The target is a putative endonuclease from Flavobacteriaceae, and the sequence used here may be a single domain of it. The site lies along a β-strand and extends to a neighbouring strand and the flanking helices, with hydrophobic and charged side chains side by side.

Target sequence: MHFLYIIYSAKADKYYTGESNDVPARIKLHNSHRFLKAFTKAASDWKIKLIFKCENKTDAVFLERYIKRMKSRKFIQKIIERPDILEEILSTR

The binder is a 124-residue nanobody (VHH), which starts as: DVQLVESGGGLVQPGGSLRLSCAASGFTTNWYNMGWFRQAPGKEREFIGAIKWSDGTTYYAVSEKGRFTISRDNSKNTLYLQMNSLRPEDTAVYYCAARRGRAILTDPEGYPYWGQGTLVTVSS

Modelled complex:
Amino acid sequence: MHFLYIIYSAKADKYYTGESNDVPARIKLHNSHRFLKAFTKAASDWKIKLIFKCENKTDAVFLERYIKRMKSRKFIQKIIERPDILEEILSTR
Amino acid sequence: DVQLVESGGGLVQPGGSLRLSCAASGFTTNWYNMGWFRQAPGKEREFIGAIKWSDGTTYYAVSEKGRFTISRDNSKNTLYLQMNSLRPEDTAVYYCAARRGRAILTDPEGYPYWGQGTLVTVSS
Repeated sequence: MHFLYIIYSAKADKYYTGESNDVPARIKLHNSHRFLKAFTKAASDWKIKLIFKCENKTDAVFLERYIKRMKSRKFIQKIIERPDILEEILSTR
Repeated sequence: DVQLVESGGGLVQPGGSLRLSCAASGFTTNWYNMGWFRQAPGKEREFIGAIKWSDGTTYYAVSEKGRFTISRDNSKNTLYLQMNSLRPEDTAVYYCAARRGRAILTDPEGYPYWGQGTLVTVSS
């Protein structure tokens, strides 16, 4: 099983979207700056806002890419307010 | 109608353990999530962790990893929080919360259903 996740840093006032098979471990890596080229290196206070379980990795990767291409903070906030948007995106793929 | 009832709170010594229960009723399917929050005096409600009821998948706030375990008994429709190695800082009212849908959210505003809370006091 694979997950789409959205994290937020209050210090940076920024959202980040990712996918992982182990979200707690991935967030720990973001906060410890273990990713050399990660956008998330700008902060160490990343907290999860949303976790969405996908049926497979393909769906999780698709959602991640879709959200990143939008490059929209407002879109991310809308997903957190109404997570059913994620299902709608997958159903129209 | 959805109802959540917490139990198991009380006074415990530092280093002790306590198991909280949350009995749920009123859900007609297993397409929901349940979670634990706590609120210490003068602070906002803090997310502890959650479980997706349909398959038992759990997520924990990073700060609570290793001491607290979320589990369920599907036959009793009951959520549990096992708390070990308790510290005075764990003193709070502990709340059970629930929401329909597939996404686990960490903000209290994402949960329409709440229990009454159960007080846990860790006294040095």

All structures and outcomes described here come from computational prediction, and none has been measured. Residues are numbered sequentially along each chain, not by an antibody scheme.

In the starting design, the binder's CDR3 pairs backbone to backbone with the target strand at K49 and I51 and reaches target P83 and E87. CDR2 meets target F3, P24, I48, I51 and K53. Each mutant is built on and compared with the reference, meaning the best design up to that point.

## Mutant 1: R102L

R102L, in CDR3, is predicted to destabilize the complex. The arginine rests against target F52 and E87, forms a salt bridge with E87 and donates a hydrogen bond to the backbone of target K53. A leucine side chain can make neither polar interaction, which probably accounts for the loss, although the mutant cannot be placed reliably on the target. The starting design remains the reference.

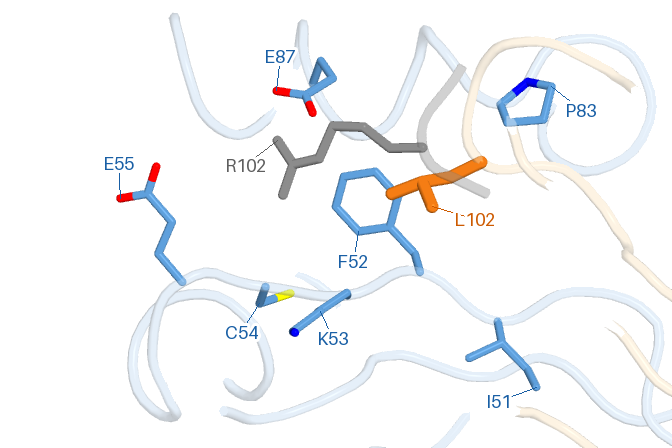
R102L is overlaid on the earlier design's pose, with the old side chain in gray, the new one in orange and target residues, including F52, K53 and E87, in blue. Dashes in these pictures mark polar contacts in a single prediction; only those that persist from model to model count as bonds in the text.

## Mutant 2: N33V

The CDR1 mutation N33V is predicted to stabilize the complex greatly, and this mutant becomes the reference. Neither asparagine nor valine touches the target consistently, so contacts do not explain the gain. Valine may help support the binding loops from within the nanobody, but that is conjecture.

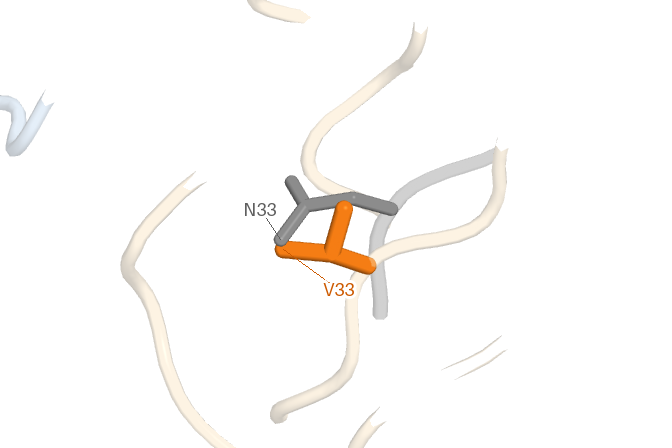
N33V is shown with no target residue near enough to draw.

## Mutant 3: R102H

With R102H, the prediction is a less stable complex, so arginine stays. Histidine only grazes target F52 and E87, whereas arginine lies against both and pairs with the glutamate's charge. Being shorter and mostly neutral, histidine probably lacks both the reach and the charge that suit this spot.

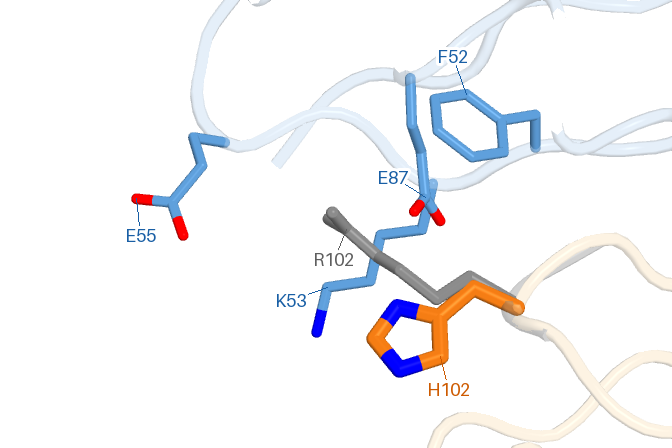
R102H is shown beside target F52, K53, E55 and E87.

## Mutant 4: A103S

A103S, in CDR3, is predicted to destabilize the complex severely and is dropped. The alanine methyl group sits against target L50 and P83, while the serine mutant has no dependable placement. The added hydroxyl may be crowded there, or cut off from water without a hydrogen-bonding partner.

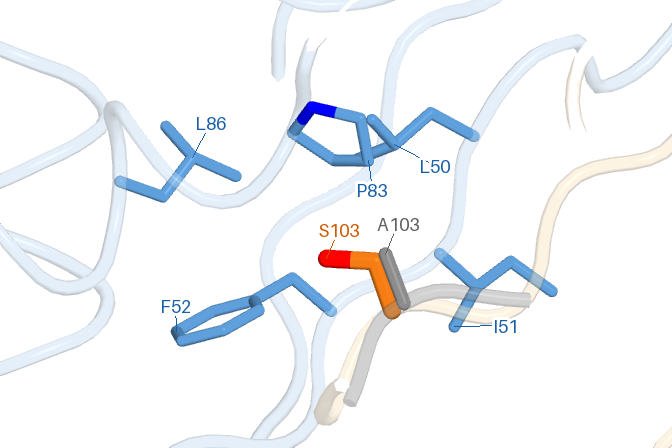
A103S appears with nearby target residues, including L50, F52 and P83.

## Mutant 5: L105Y

A large destabilization is predicted for L105Y, also in CDR3. Leucine shares the nonpolar patch at target L50 and P83 with binder A103. How the tyrosine mutant would sit is uncertain, but a long, rigid ring with a polar tip plausibly fits this patch less well than a compact aliphatic group. The reference keeps leucine.

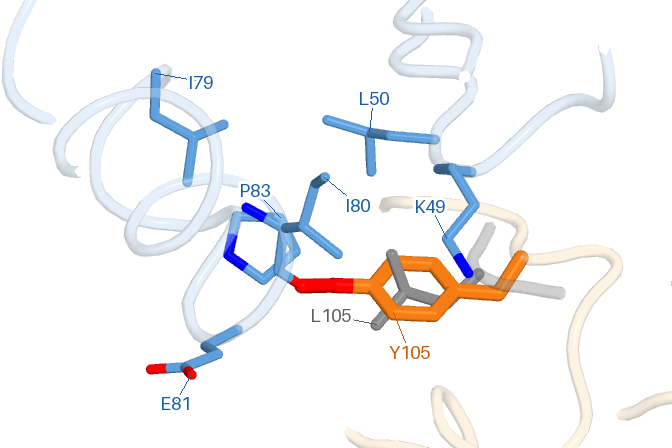
L105Y is shown among target residues including K49, L50, I80 and P83.

## Mutant 6: R102D

The charge reversal R102D is predicted to destabilize the complex and is not kept. Aspartate still touches target F52, but the salt bridge to target E87 gives way to two negative charges close together. A new contact between binder W31 and target E87 apparently does not compensate. Together with leucine and histidine, this suggests that the position suits a long, positively charged side chain.

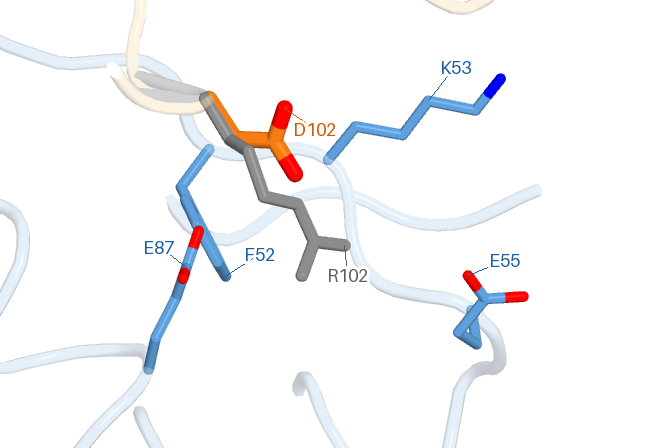
R102D is drawn with target F52, K53, E55 and E87.

## Mutant 7: Y59F

Y59F, in CDR2, is predicted to stabilize the complex, and it joins N33V in the reference. Both rings lie against target P24, I48 and I51, so the partners are unchanged. Because those partners are all nonpolar, removing the hydroxyl may lower the cost of burying the ring while preserving its packing.

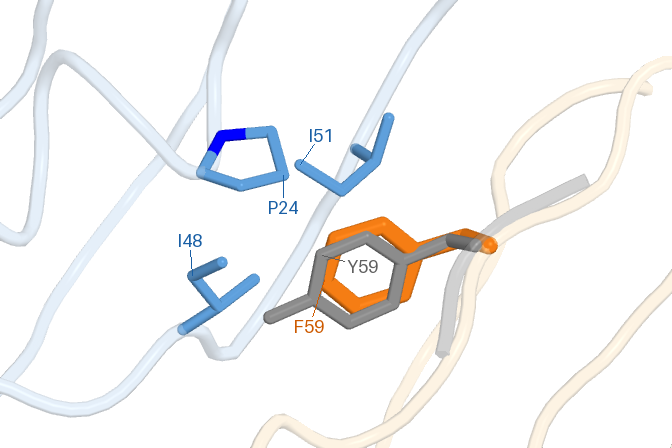
Y59F is shown next to target P24, I48 and I51.

## Mutant 8: A103I

A103I is predicted to leave the complex far less stable, and alanine is retained. The alanine contacts with target L50 and P83 have no clear counterpart, since the mutant's position on the target is unresolved. Isoleucine matches the nonpolar character of the patch, so its bulk is the likelier problem.

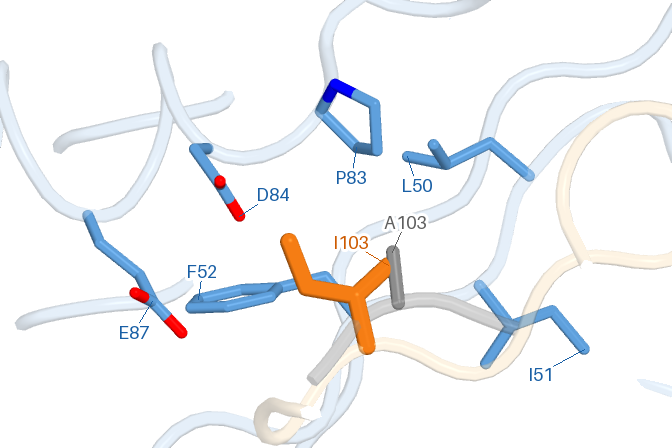
A103I is drawn with target residues including L50, F52, P83 and E87.

## Mutant 9: D55N

In CDR2, D55N is predicted to destabilize the complex sharply. Aspartate forms a salt bridge with target K53, and the asparagine mutant yields no trustworthy binding geometry. The two side chains are nearly the same size and shape, which points to the negative charge as the important feature. D55 stays.

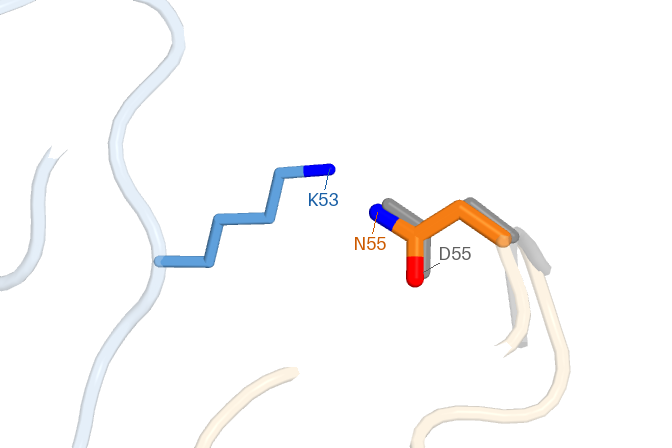
D55N is shown beside target K53.

## Mutant 10: F59V

F59V is predicted to destabilize the complex, leaving the reference unchanged. Phenylalanine spans target P24, I48 and I51, but valine reaches only I51. Hydrophobic character alone seems insufficient here, and the side chain probably has to be long enough to cover the patch.

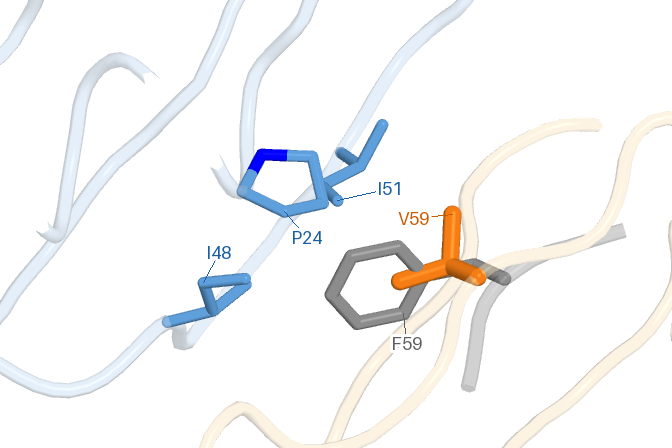
F59V appears with target P24, I48 and I51.

## Mutant 11: T106W

For T106W, in CDR3, the predicted destabilization is large, and threonine is kept. Threonine leans on target I48 and hydrogen-bonds to its backbone, while its own backbone pairs with that of target K49. The mutant cannot be positioned with confidence. Tryptophan removes the hydroxyl and adds a bulky ring, which may also disturb the strand pairing.

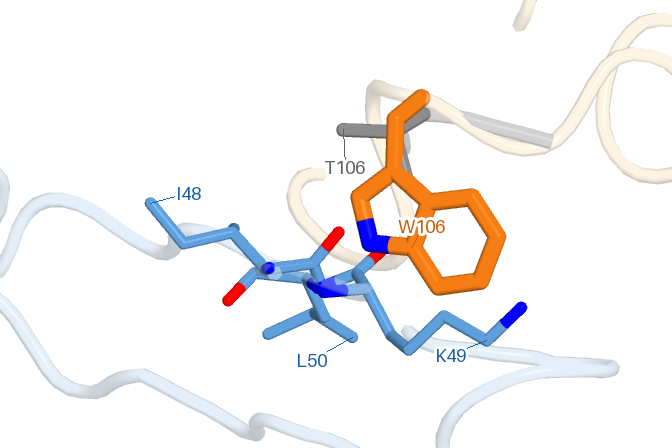
T106W is overlaid on the earlier design's pose near target I48, K49 and L50.

## Mutant 12: A103V

A103V is predicted to destabilize the complex strongly and is discarded. Valine keeps alanine's contacts with target L50 and P83 and adds target F52, while binder T106 gains contact with target K49. However, binder R102 loses its packing against target F52 and E87. The branched side chain may be displacing its neighbour, and limited space would also fit the serine and isoleucine results.

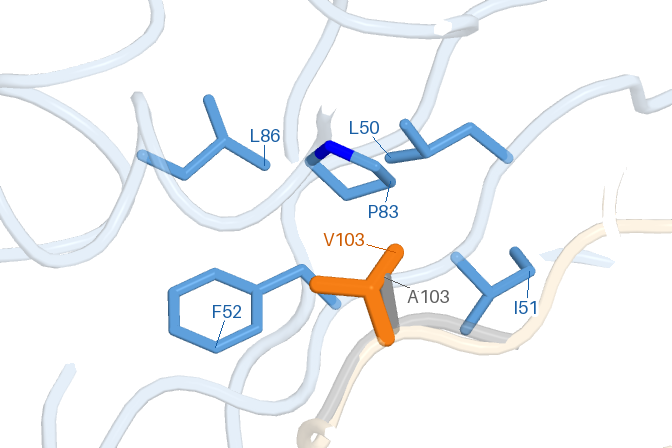
A103V is shown among target L50, I51, F52, P83 and L86.

## Mutant 13: R99F

The CDR3 mutation R99F is predicted to make the complex much less stable, so arginine remains. In the reference it touches target P83, and no reliable arrangement emerges for the mutant. That contact alone hardly explains so large an effect, and the arginine may also help shape the loop.

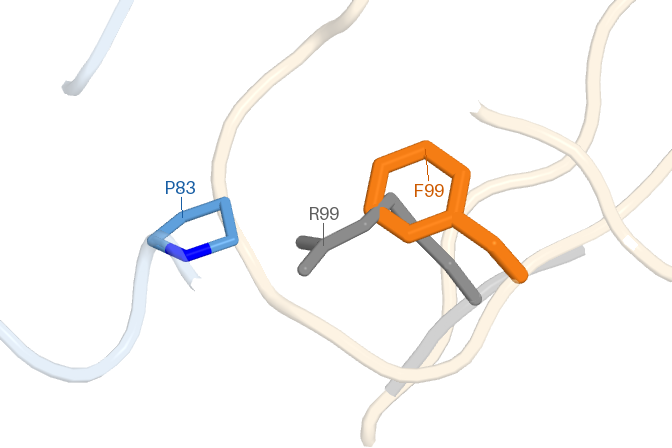
R99F is drawn next to target P83.

## Mutant 14: G101A

Strong destabilization of the complex is predicted for G101A, which is not carried forward. This CDR3 glycine has no persistent contact with the target, and the mutant's placement is uncertain, so contacts offer no explanation. The loop may need a backbone conformation or a close approach that an added methyl group hinders.

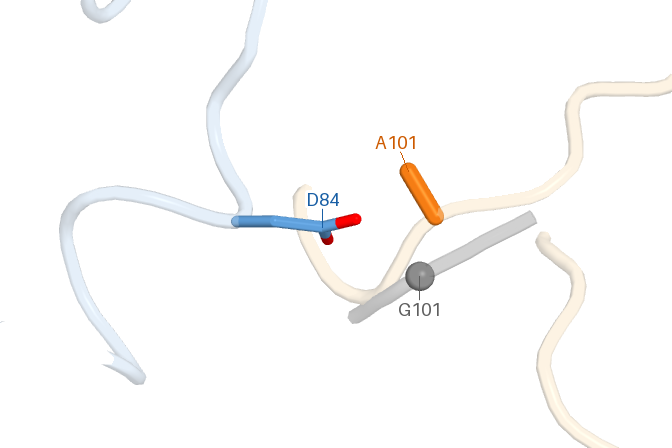
G101A is shown with target D84.

## Mutant 15: D55Y

D55Y is predicted to destabilize the complex heavily, and the reference keeps aspartate. Tyrosine cannot form the salt bridge to target K53, and the mutant has no well-defined position on the target. A small neutral replacement and a large one both fare badly, which strengthens the inference that charge matters here.

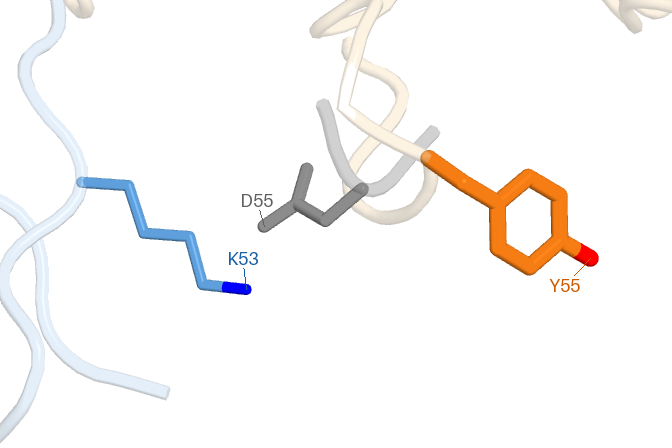
D55Y appears beside target K53.

## Mutant 16: K52F

K52F, in CDR2, is predicted to stabilize the complex and enters the reference. The lysine makes no lasting target contact, whereas phenylalanine settles against target F3, I51 and K53. It probably covers unused nonpolar surface, and removing a positive charge near target K53 may help too.

The surrounding contacts also shift. Binder T57 lets go of target F3 and K53, while binder F59 picks up F3. Target K53 gains a hydrogen bond from binder S54 and a backbone-to-backbone one with binder R102. The benefit may therefore reflect this whole rearrangement.

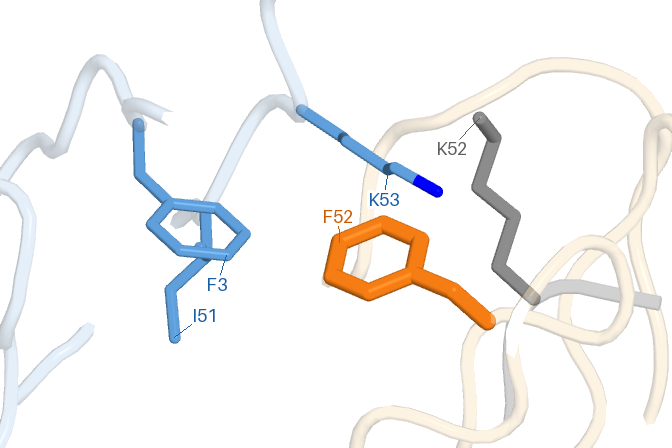
K52F is shown with target F3, I51 and K53.

## Mutant 17: F59R

F59R is predicted to leave the stability of the complex about the same, so the reference retains phenylalanine. The ring contacts target F3, V23, P24 and I51, and arginine keeps all but V23. Elsewhere, binder V62 gains contact with target I48, and binder R102 loses a hydrogen bond to the backbone of target K53. Arginine's long aliphatic stem may stand in for the ring as valine does not, although the valine mutant lacks K52F.

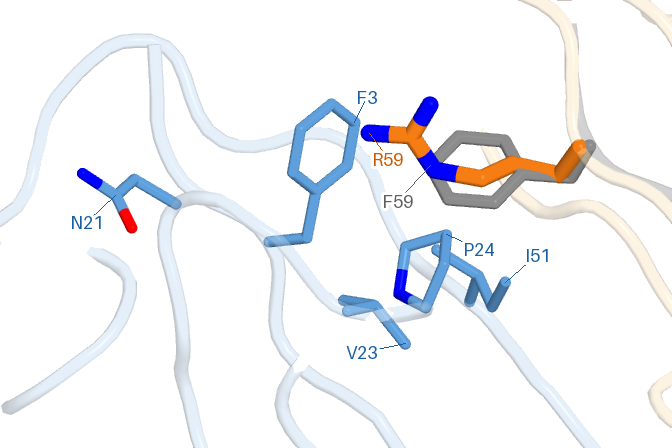
F59R is drawn with target F3, N21, V23, P24 and I51.

## The resulting design

The best design overall is mutant 16, which carries N33V+K52F+Y59F. It is predicted to form a far more stable complex than the starting design, and its interface is modelled with confidence.

Its sequence is: DVQLVESGGGLVQPGGSLRLSCAASGFTTNWYVMGWFRQAPGKEREFIGAIFWSDGTTFYAVSEKGRFTISRDNSKNTLYLQMNSLRPEDTAVYYCAARRGRAILTDPEGYPYWGQGTLVTVSS

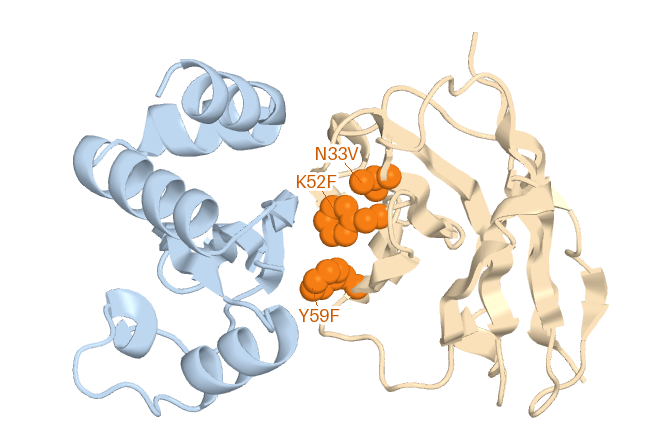
The whole final complex has the target in pale blue and the binder in pale orange, with the side chains of N33V+K52F+Y59F as orange spheres.

## What this target wants from a binder

The predictions favor a CDR3 that runs along the target strand, with the backbones of binder R102, I104 and T106 bonded to target K53, I51 and K49 respectively. Beside this pairing, the surface at target L50 and P83 suits alanine at binder position 103 and leucine at 105, and threonine at 106 suits target I48.

They also favor complementary charges, with binder D55 opposite target K53 and binder R102 opposite target E87. Binder D107 pairs with target K49 as well, though no mutant tests it. In CDR2, phenylalanine at 52 and a side chain with reach at 59, either phenylalanine or arginine, cover the patch around target F3, P24 and I51. Binder V33, R99 and G101 are preferred for reasons the contacts leave unclear.

The changes to avoid, on these predictions, are removing the charge at binder position 55 or 102, enlarging 101 or 103 even slightly, shortening 59 to valine, and placing aromatic rings at 99, 105 or 106.